# Reading a nanobody interface on UPF0250 protein PN36_04485

The starting design was a nanobody modelled against the bacterial UPF0250 protein PN36_04485. All structures and changes in binding described here were computed, not measured. Numbering is sequential along each chain rather than by an antibody scheme.

Target: MNDEDIDLFDFPCEFSLKVMGKSADDFEVLIVKIVRRHCQDLGAVTTRSSKGGKYMSVTVAITAQSRIQLDALYTELSGHERVVMVL

Starting nanobody: EVQLVESGGGLVQAGGSLRLSCAASGSISKHSGVGWYRQAPGKQRVVVASIPSNNYKFYSNSVKGRFTISRDNAKNTVYLQMNSLKPEDTAVYYCWLFGSDFDQYWGQGTQVTVSS

A model of the two together, with the target as the first chain:
Amino acid sequence: MNDEDIDLFDFPCEFSLKVMGKSADDFEVLIVKIVRRHCQDLGAVTTRSSKGGKYMSVTVAITAQSRIQLDALYTELSGHERVVMVL
Amino acid sequence: EVQLVESGGGLVQAGGSLRLSCAASGSISKHSGVGWYRQAPGKQRVVVASIPSNNYKFYSNSVKGRFTISRDNAKNTVYLQMNSLKPEDTAVYYCWLFGSDFDQYWGQGTQVTVSS
Repeated sequence: MNDEDIDLFDFPCEFSLKVMGKSADDFEVLIVKIVRRHCQDLGAVTTRSSKGGKYMSVTVAITAQSRIQLDALYTELSGHERVVMVL
Repeated sequence: EVQLVESGGGLVQAGGSLRLSCAASGSISKHSGVGWYRQAPGKQRVVVASIPSNNYKFYSNSVKGRFTISRDNAKNTVYLQMNSLKPEDTAVYYCWLFGSDFDQYWGQGTQVTVSS
């Protein structure tokens, strides 16, 4: 395996998770609820909207405890119908 | 303005391998999210693998251990190495690039067909 196939993160570590979806009043609450199922402590939560307001992103600071935890979180978010993209 | 061109698709027997390439017309920043999506006939486009801007490599459960995503910022190219291919991997594969400020760029797609 090349170095690109090896996870180089030292857990626990800080991650800034960004989740994009179509703008909606409940999107931030939805994303935070999903993240809390996987992460006990959340740091800062911020939200941005696209220029035209069609899209928004929710950024959640987390302390990732393992690769397994990150994989599970990204899998749930990436499979969610309200999520356009996980960045 | 970024244009993406995929290549490397084709017909391959089950168990075989293909390497997809996605050449970008502009610079790929280390802060850009990049990835591969696929769409099978009659189904919605789903993520296969991605490298979000935080340097974490994500793989869908269906491809973990078989597919490897990488990028070469000097060549403005994203790759998907696909090993141990199965008929279920048959789809059109799309490269995407997410820039700053919600800009999204998609390639036109490359067909991958895995025969049994």

The nanobody's CDR2 lay against a target helix, with Y56 reaching among target F9, F15, R67, L70, D71 and Y74, and F58 resting alongside. Framework K64 formed a salt bridge with target D71. CDR3 covered the target's strands: W96 and F98 met target M85 and L87, F102 lay between target M20 and the stretch around S49, and D101 paired with target R48.

Every mutation below was in the nanobody. Each candidate was made from the running best and compared with it.

## CDR2 and the surrounding loops

The first candidate combined F58->M and D101->E. F58 had rested on target Y74, T75 and S78, and D101 had paired with target R48. The variant was predicted to bind worse, so the starting design stayed. E101 kept the salt bridge, but M58 reached only target Y74. A flexible methionine probably covered the helix less well than a flat ring, though neither mutation was tested alone.

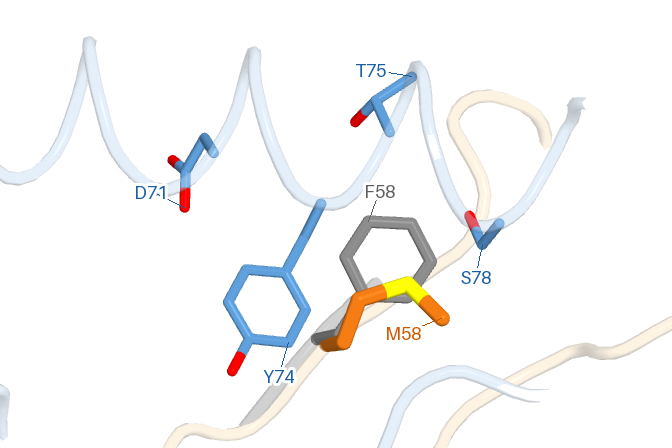
F58->M beside target D71, Y74, T75 and S78, with the old side chain gray, the new one orange and target residues blue. Dashes in these pictures mark polar contacts in a single prediction; the text goes by what most predictions agree on, which may be fewer bonds.

Next came S32->E and P52->L. S32 in CDR1 had no lasting contact, while P52 touched target Y74 and L87. Together they boosted predicted binding, and this became the running best. E32 formed a salt bridge with target K18, and L52 kept the proline's partners. Nanobody Y37 also reached target M85, while N54 gained target F9 but lost its hydrogen bond to target Y74. The new charge pair and the hydrophobic leucine could both have helped.

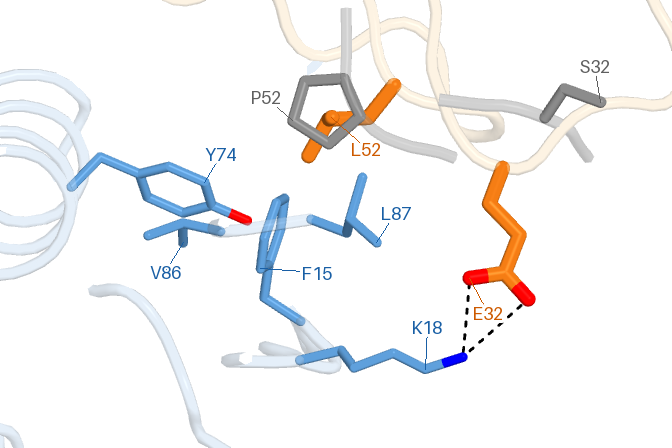
P52->L and S32->E with target F15, K18, Y74, V86 and L87.

N54->S, Y56->T and F58->I followed. N54 had touched target F9 and F15, Y56 had filled its largely hydrophobic site and hydrogen-bonded to target D71, and F58 had covered target Y74 and T75. In the prediction, this candidate bound far less strongly than the running best and was dropped. It had no reliable placement on the target, plausibly because both CDR2 rings were gone.

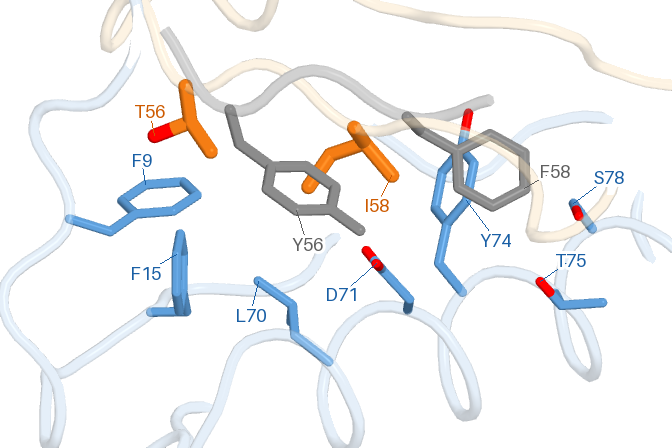
Y56->T and F58->I with target F9, F15, L70, D71, Y74, T75 and S78.

Another candidate carried G33->Y, Y56->K and F98->L. G33 had grazed target L87, Y56 had occupied the site by target F15 and Y74, and F98 had touched target M20 and L87. Computed binding was severely impaired, and the mutations were discarded. No dependable pose emerged. Lysine may have been a poor fit among hydrophobic residues and beside target R67, and tyrosine may have crowded the glycine's space.

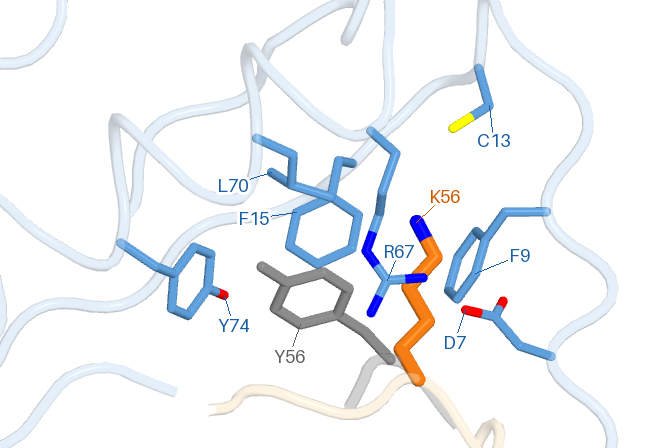
Y56->K, laid onto the earlier design's pose, with target D7, F9, C13, F15, R67, L70 and Y74.

I51->N, L52->V and F58->T went in together. I51 had no regular target partner, L52 touched target Y74 and L87, and F58 lay on the helix. This variant was predicted to bind much worse and was set aside. V52 kept its partners, but T58 lost the helix and the nanobody shifted, breaking the bridge from E32 to target K18 while S53 found target F15 and L87. Losing the ring was a likely cause, and a polar residue at 51 may have unsettled the loop's base.

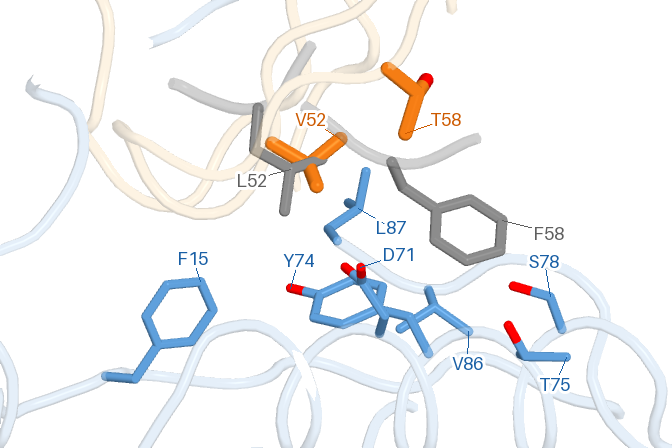
L52->V and F58->T with target F15, D71, Y74, T75, S78, V86 and L87.

The next set was I51->L, N54->V and D101->R. I51 made no consistent contact, N54 met target F9 and F15, and D101 only brushed target R48 in this design. These mutations sharply impaired modelled binding and were not kept. V54 retained both partners, while L51 and R101 had none. Repulsion between R101 and target R48 was possible, but the contacts hardly explained so large a drop.

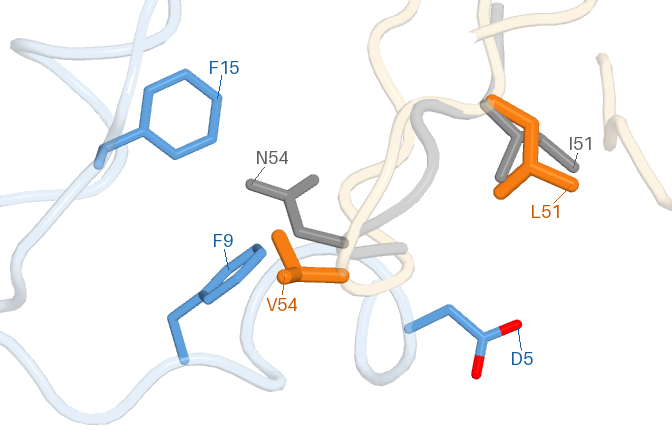
N54->V and I51->L with target D5, F9 and F15.

N54->Q was then tried alone, again replacing the asparagine beside target F9 and F15. The candidate was predicted to bind more strongly and took over as the running best. Q54 gave up target F9, kept F15 and hydrogen-bonded to the backbone of target S16. The extra methylene probably let its amide reach the strand.

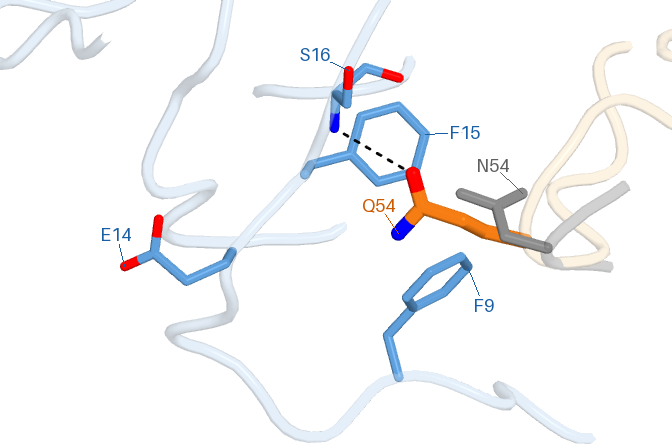
N54->Q with target F9, E14, F15 and S16.

## The aromatic residues of CDR2 and CDR3

F58->I, W96->F and D101->Y changed both loops. F58 had covered target Y74, T75 and S78, W96 had lain on target M85 and L87, and D101 had bridged to target R48. Expected binding was greatly impaired, leaving the running best unchanged. The model could not place this variant with confidence. It had shrunk two hydrophobic side chains and removed a charge pair, any of which could have mattered.

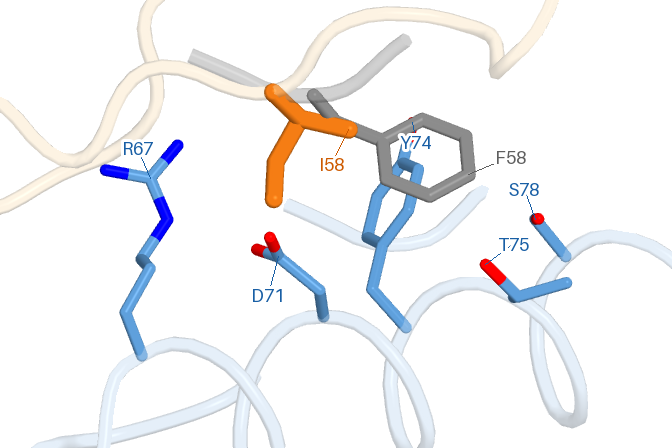
F58->I with target R67, D71, Y74, T75 and S78.

The following candidate paired F58->N with F102->T. F58 had sat on the helix, and F102 against target M20, S49, S50, Y55, M56 and S57. It bound far worse in the model and was rejected. N58 lost contact, T102 kept only target Y55, and the pose moved, with D101 leaving target R48 for S50 and K51. Small polar side chains apparently could not replace the rings' broad surfaces.

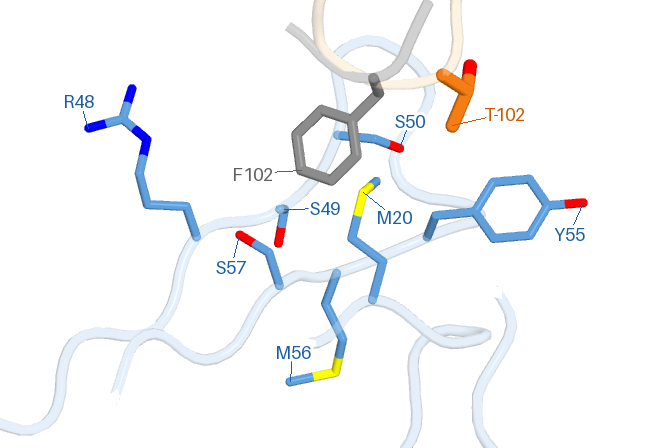
F102->T with target M20, R48, S49, S50, Y55, M56 and S57.

S53->H, W96->D and F98->L came next. S53 had skimmed target S16 and L87, while W96 and F98 shared target M85 and L87, with F98 also reaching M20. The combination heavily impaired predicted binding and was not carried forward. H53 grazed target F15, D96 kept only target M85, and L98 only target L87. The nanobody shifted, losing its salt bridges to target K18 and R48 and the hydrogen bond from Q54. A carboxylate on a hydrophobic patch seemed the likeliest problem.

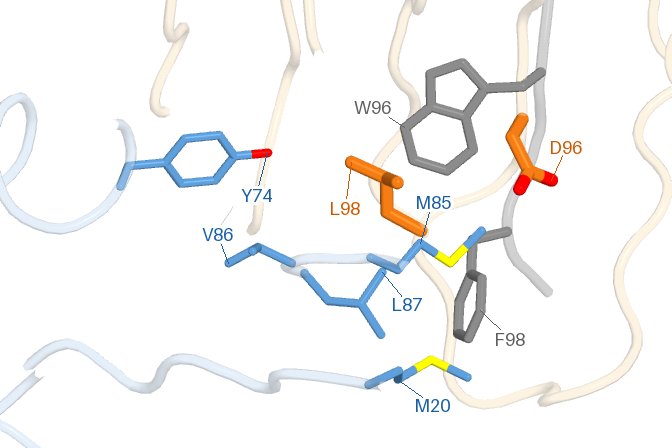
F98->L and W96->D with target M20, Y74, M85, V86 and L87.

N55->F, Y56->W and F102->M were then combined. N55 had no stable contact, Y56 had its hydrophobic site and hydrogen bond to target D71, and F102 had its patch by target M20. The candidate was computed to bind far less strongly than the running best, which remained. No trustworthy pose was found. Tryptophan is bulkier than tyrosine and lacks its hydroxyl, so an aromatic ring alone may not have sufficed at 56, although the other mutations clouded that reading.

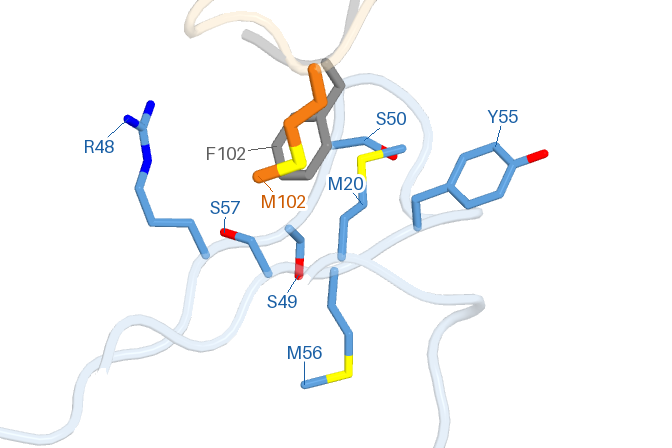
F102->M with target M20, R48, S49, S50, Y55, M56 and S57.

Y56->D, D101->G and F102->M altered the same sites beside target D71 and M20, along with the residue paired to target R48. Predicted binding was drastically impaired, and none was retained. The placement was again uncertain. Aspartate at 56 would presumably have left a cavity and brought negative charge near target D71, while CDR3 lost both a ring and an acid.

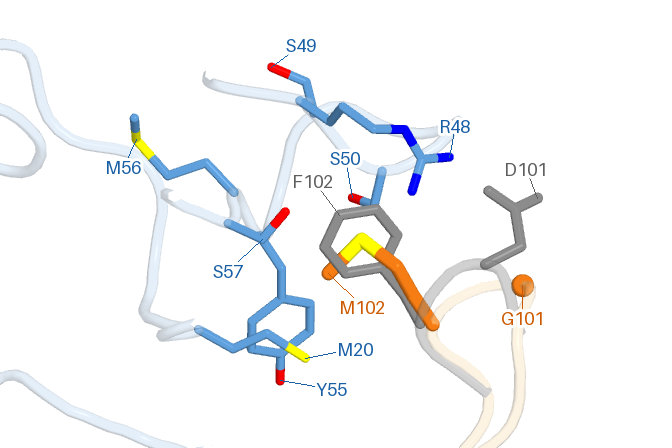
F102->M and D101->G, laid onto the earlier design's pose, with target M20, R48, S49, S50, Y55, M56 and S57.

N55->W and Y56->R replaced an asparagine with no steady partner and the tyrosine nestled among target F9, F15, L70 and Y74. This variant was expected to bind much worse and was dropped. It gave no convincing pose. Arginine could in principle have paired with target D71, but probably suited the hydrophobic surroundings poorly. The tryptophan's share was unknown.

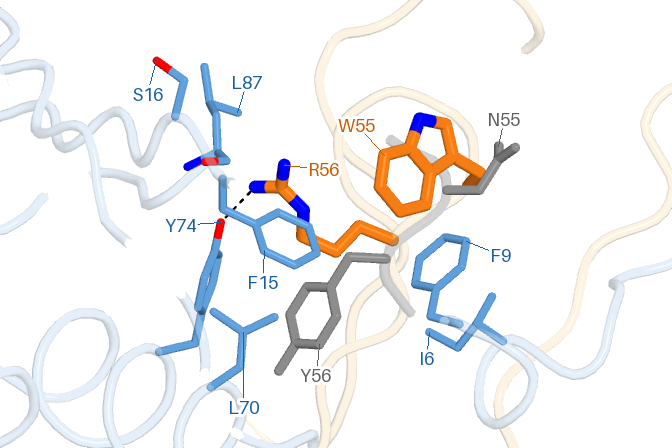
Y56->R and N55->W with target I6, F9, F15, S16, L70, Y74 and L87.

## Along the target's strands

The next candidate carried K30->S, L52->V and Q104->R. K30 had no persistent contact, L52 touched target Y74 and L87, and Q104 lightly met target M20, V84 and M85. The mutations boosted computed binding, and all entered the running best. R104 lay against target M20 and M85 and hydrogen-bonded to target Y55, a good use of arginine's long stem and polar tip. S30 stayed clear of the target, V52 kept its partners, and neighbouring S53 gained hydrogen bonds to the backbone of target S16 and L87. Valine's presence here suggested that it had not been the main problem alongside I51->N and F58->T.

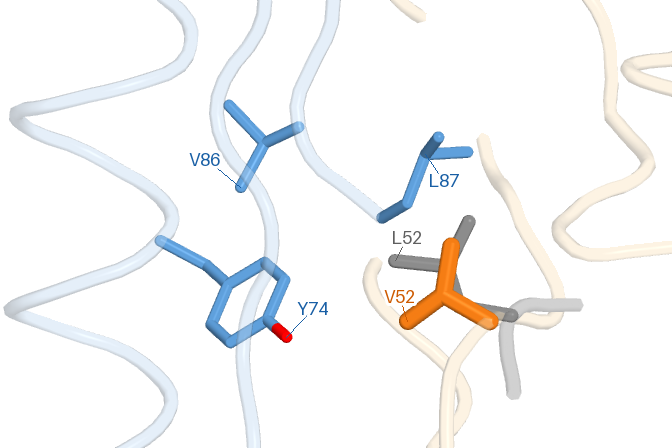
L52->V with target Y74, V86 and L87.

Q54->I was tested alone. By now Q54 touched target F15 and hydrogen-bonded to the backbone of target E14 and S16. The variant was predicted to bind less strongly than the running best, so glutamine stayed. I54 merely grazed target F9, and S53 lost its hydrogen bonds too. Isoleucine has no polar group to offer a backbone, which likely explained the loss.

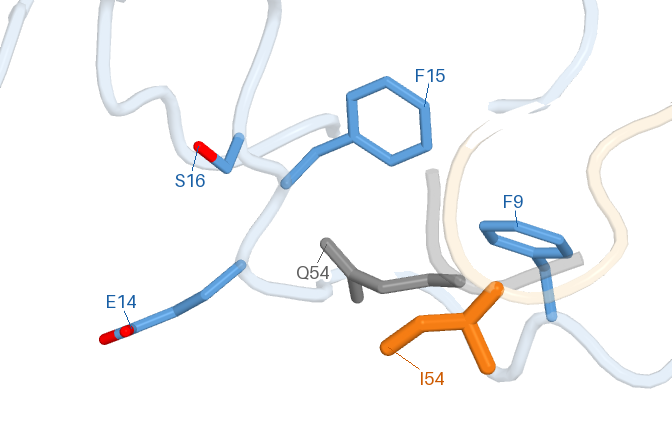
Q54->I with target F9, E14, F15 and S16.

H31->Y, F98->A and D103->E followed. Of the old residues, only F98 had consistent contacts, with target M20, M85 and L87. Modelled binding was improved, making this the running best. A98 kept only target L87, Y31 and E103 had no regular partners, and S53 lost its contacts, but the backbone of nanobody S100 gained a hydrogen bond to target K18. The contacts did not fully explain the gain. Removing the ring may have let CDR3 settle differently, though alanine was never tested alone.

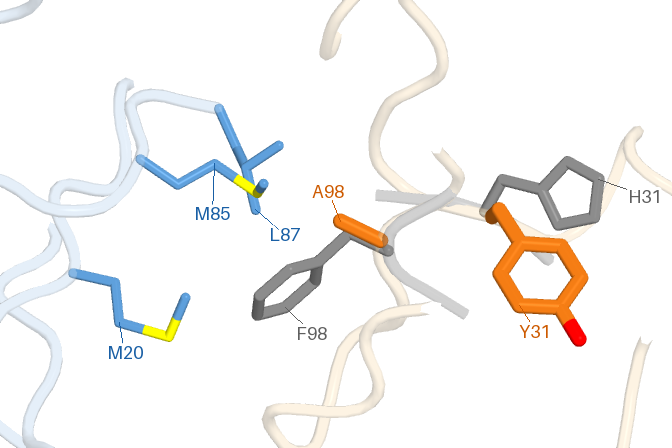
F98->A and H31->Y with target M20, M85 and L87.

Q54->N, K57->I and A98->Y were then introduced. Q54 had bonded to the backbone of target E14 and S16, the backbone of K57 to target R67, and A98 had touched target L87. This candidate was predicted to bind worse and was not kept. N54 touched only target F9, while I57 preserved the backbone bond. Y98 regained target M20 and M85, but S100 lost its bond to target K18. The shorter amide probably fell short of the strand, consistent with the earlier single mutation at 54.

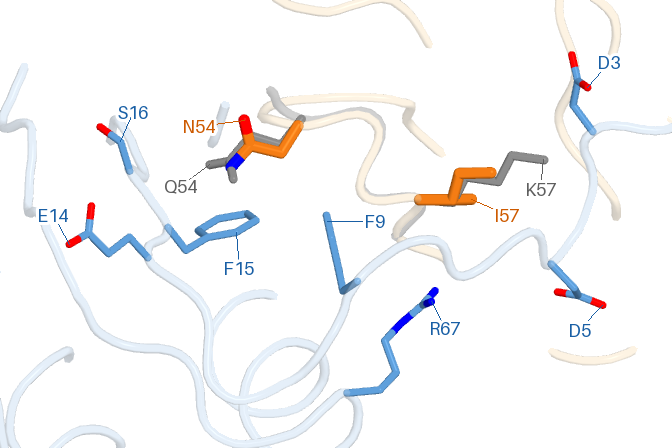
Q54->N and K57->I with target D3, D5, F9, E14, F15, S16 and R67.

## What this target wants

The best design overall carried K30->S, H31->Y, S32->E, P52->V, N54->Q, F98->A, D103->E and Q104->R. It was predicted to bind far better than the start, with a confidently modelled interface.

Final nanobody: EVQLVESGGGLVQAGGSLRLSCAASGSISSYEGVGWYRQAPGKQRVVVASIVSQNYKFYSNSVKGRFTISRDNAKNTVYLQMNSLKPEDTAVYYCWLAGSDFERYWGQGTQVTVSS

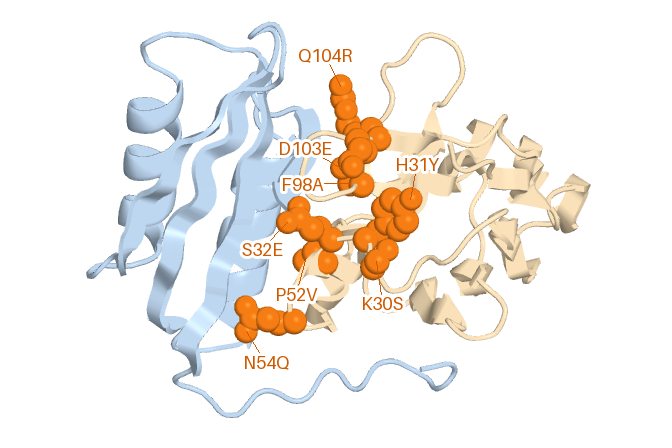
The final complex, with the target pale blue, the nanobody pale orange and side chains that differ from the start as orange spheres.

The predictions favor keeping the nanobody's aromatic core: Y56 in the hydrophobic site by target F15 and D71, F58 on the helix, W96 over target M85 and L87, and F102 by target M20 and Y55. Every candidate that replaced one fared worse, though always with other mutations present.

Around that core, they favor glutamine at 54, long and polar enough to reach the target backbone. This was the only preference established by single mutations. The final design also supported an acid at 32 facing target K18, a modest hydrophobic residue at 52, arginine at 104 and the unchanged K64 opposite target D71. Position 98 tolerated alanine despite its smaller contact area.

The predictions argue against charged residues at 56 or 96, small polar residues at 58 or 102, and a shorter amide or purely hydrophobic side chain at 54. More tentatively, they favor leaving I51 and D101 alone, since those were changed only in combinations that lost ground.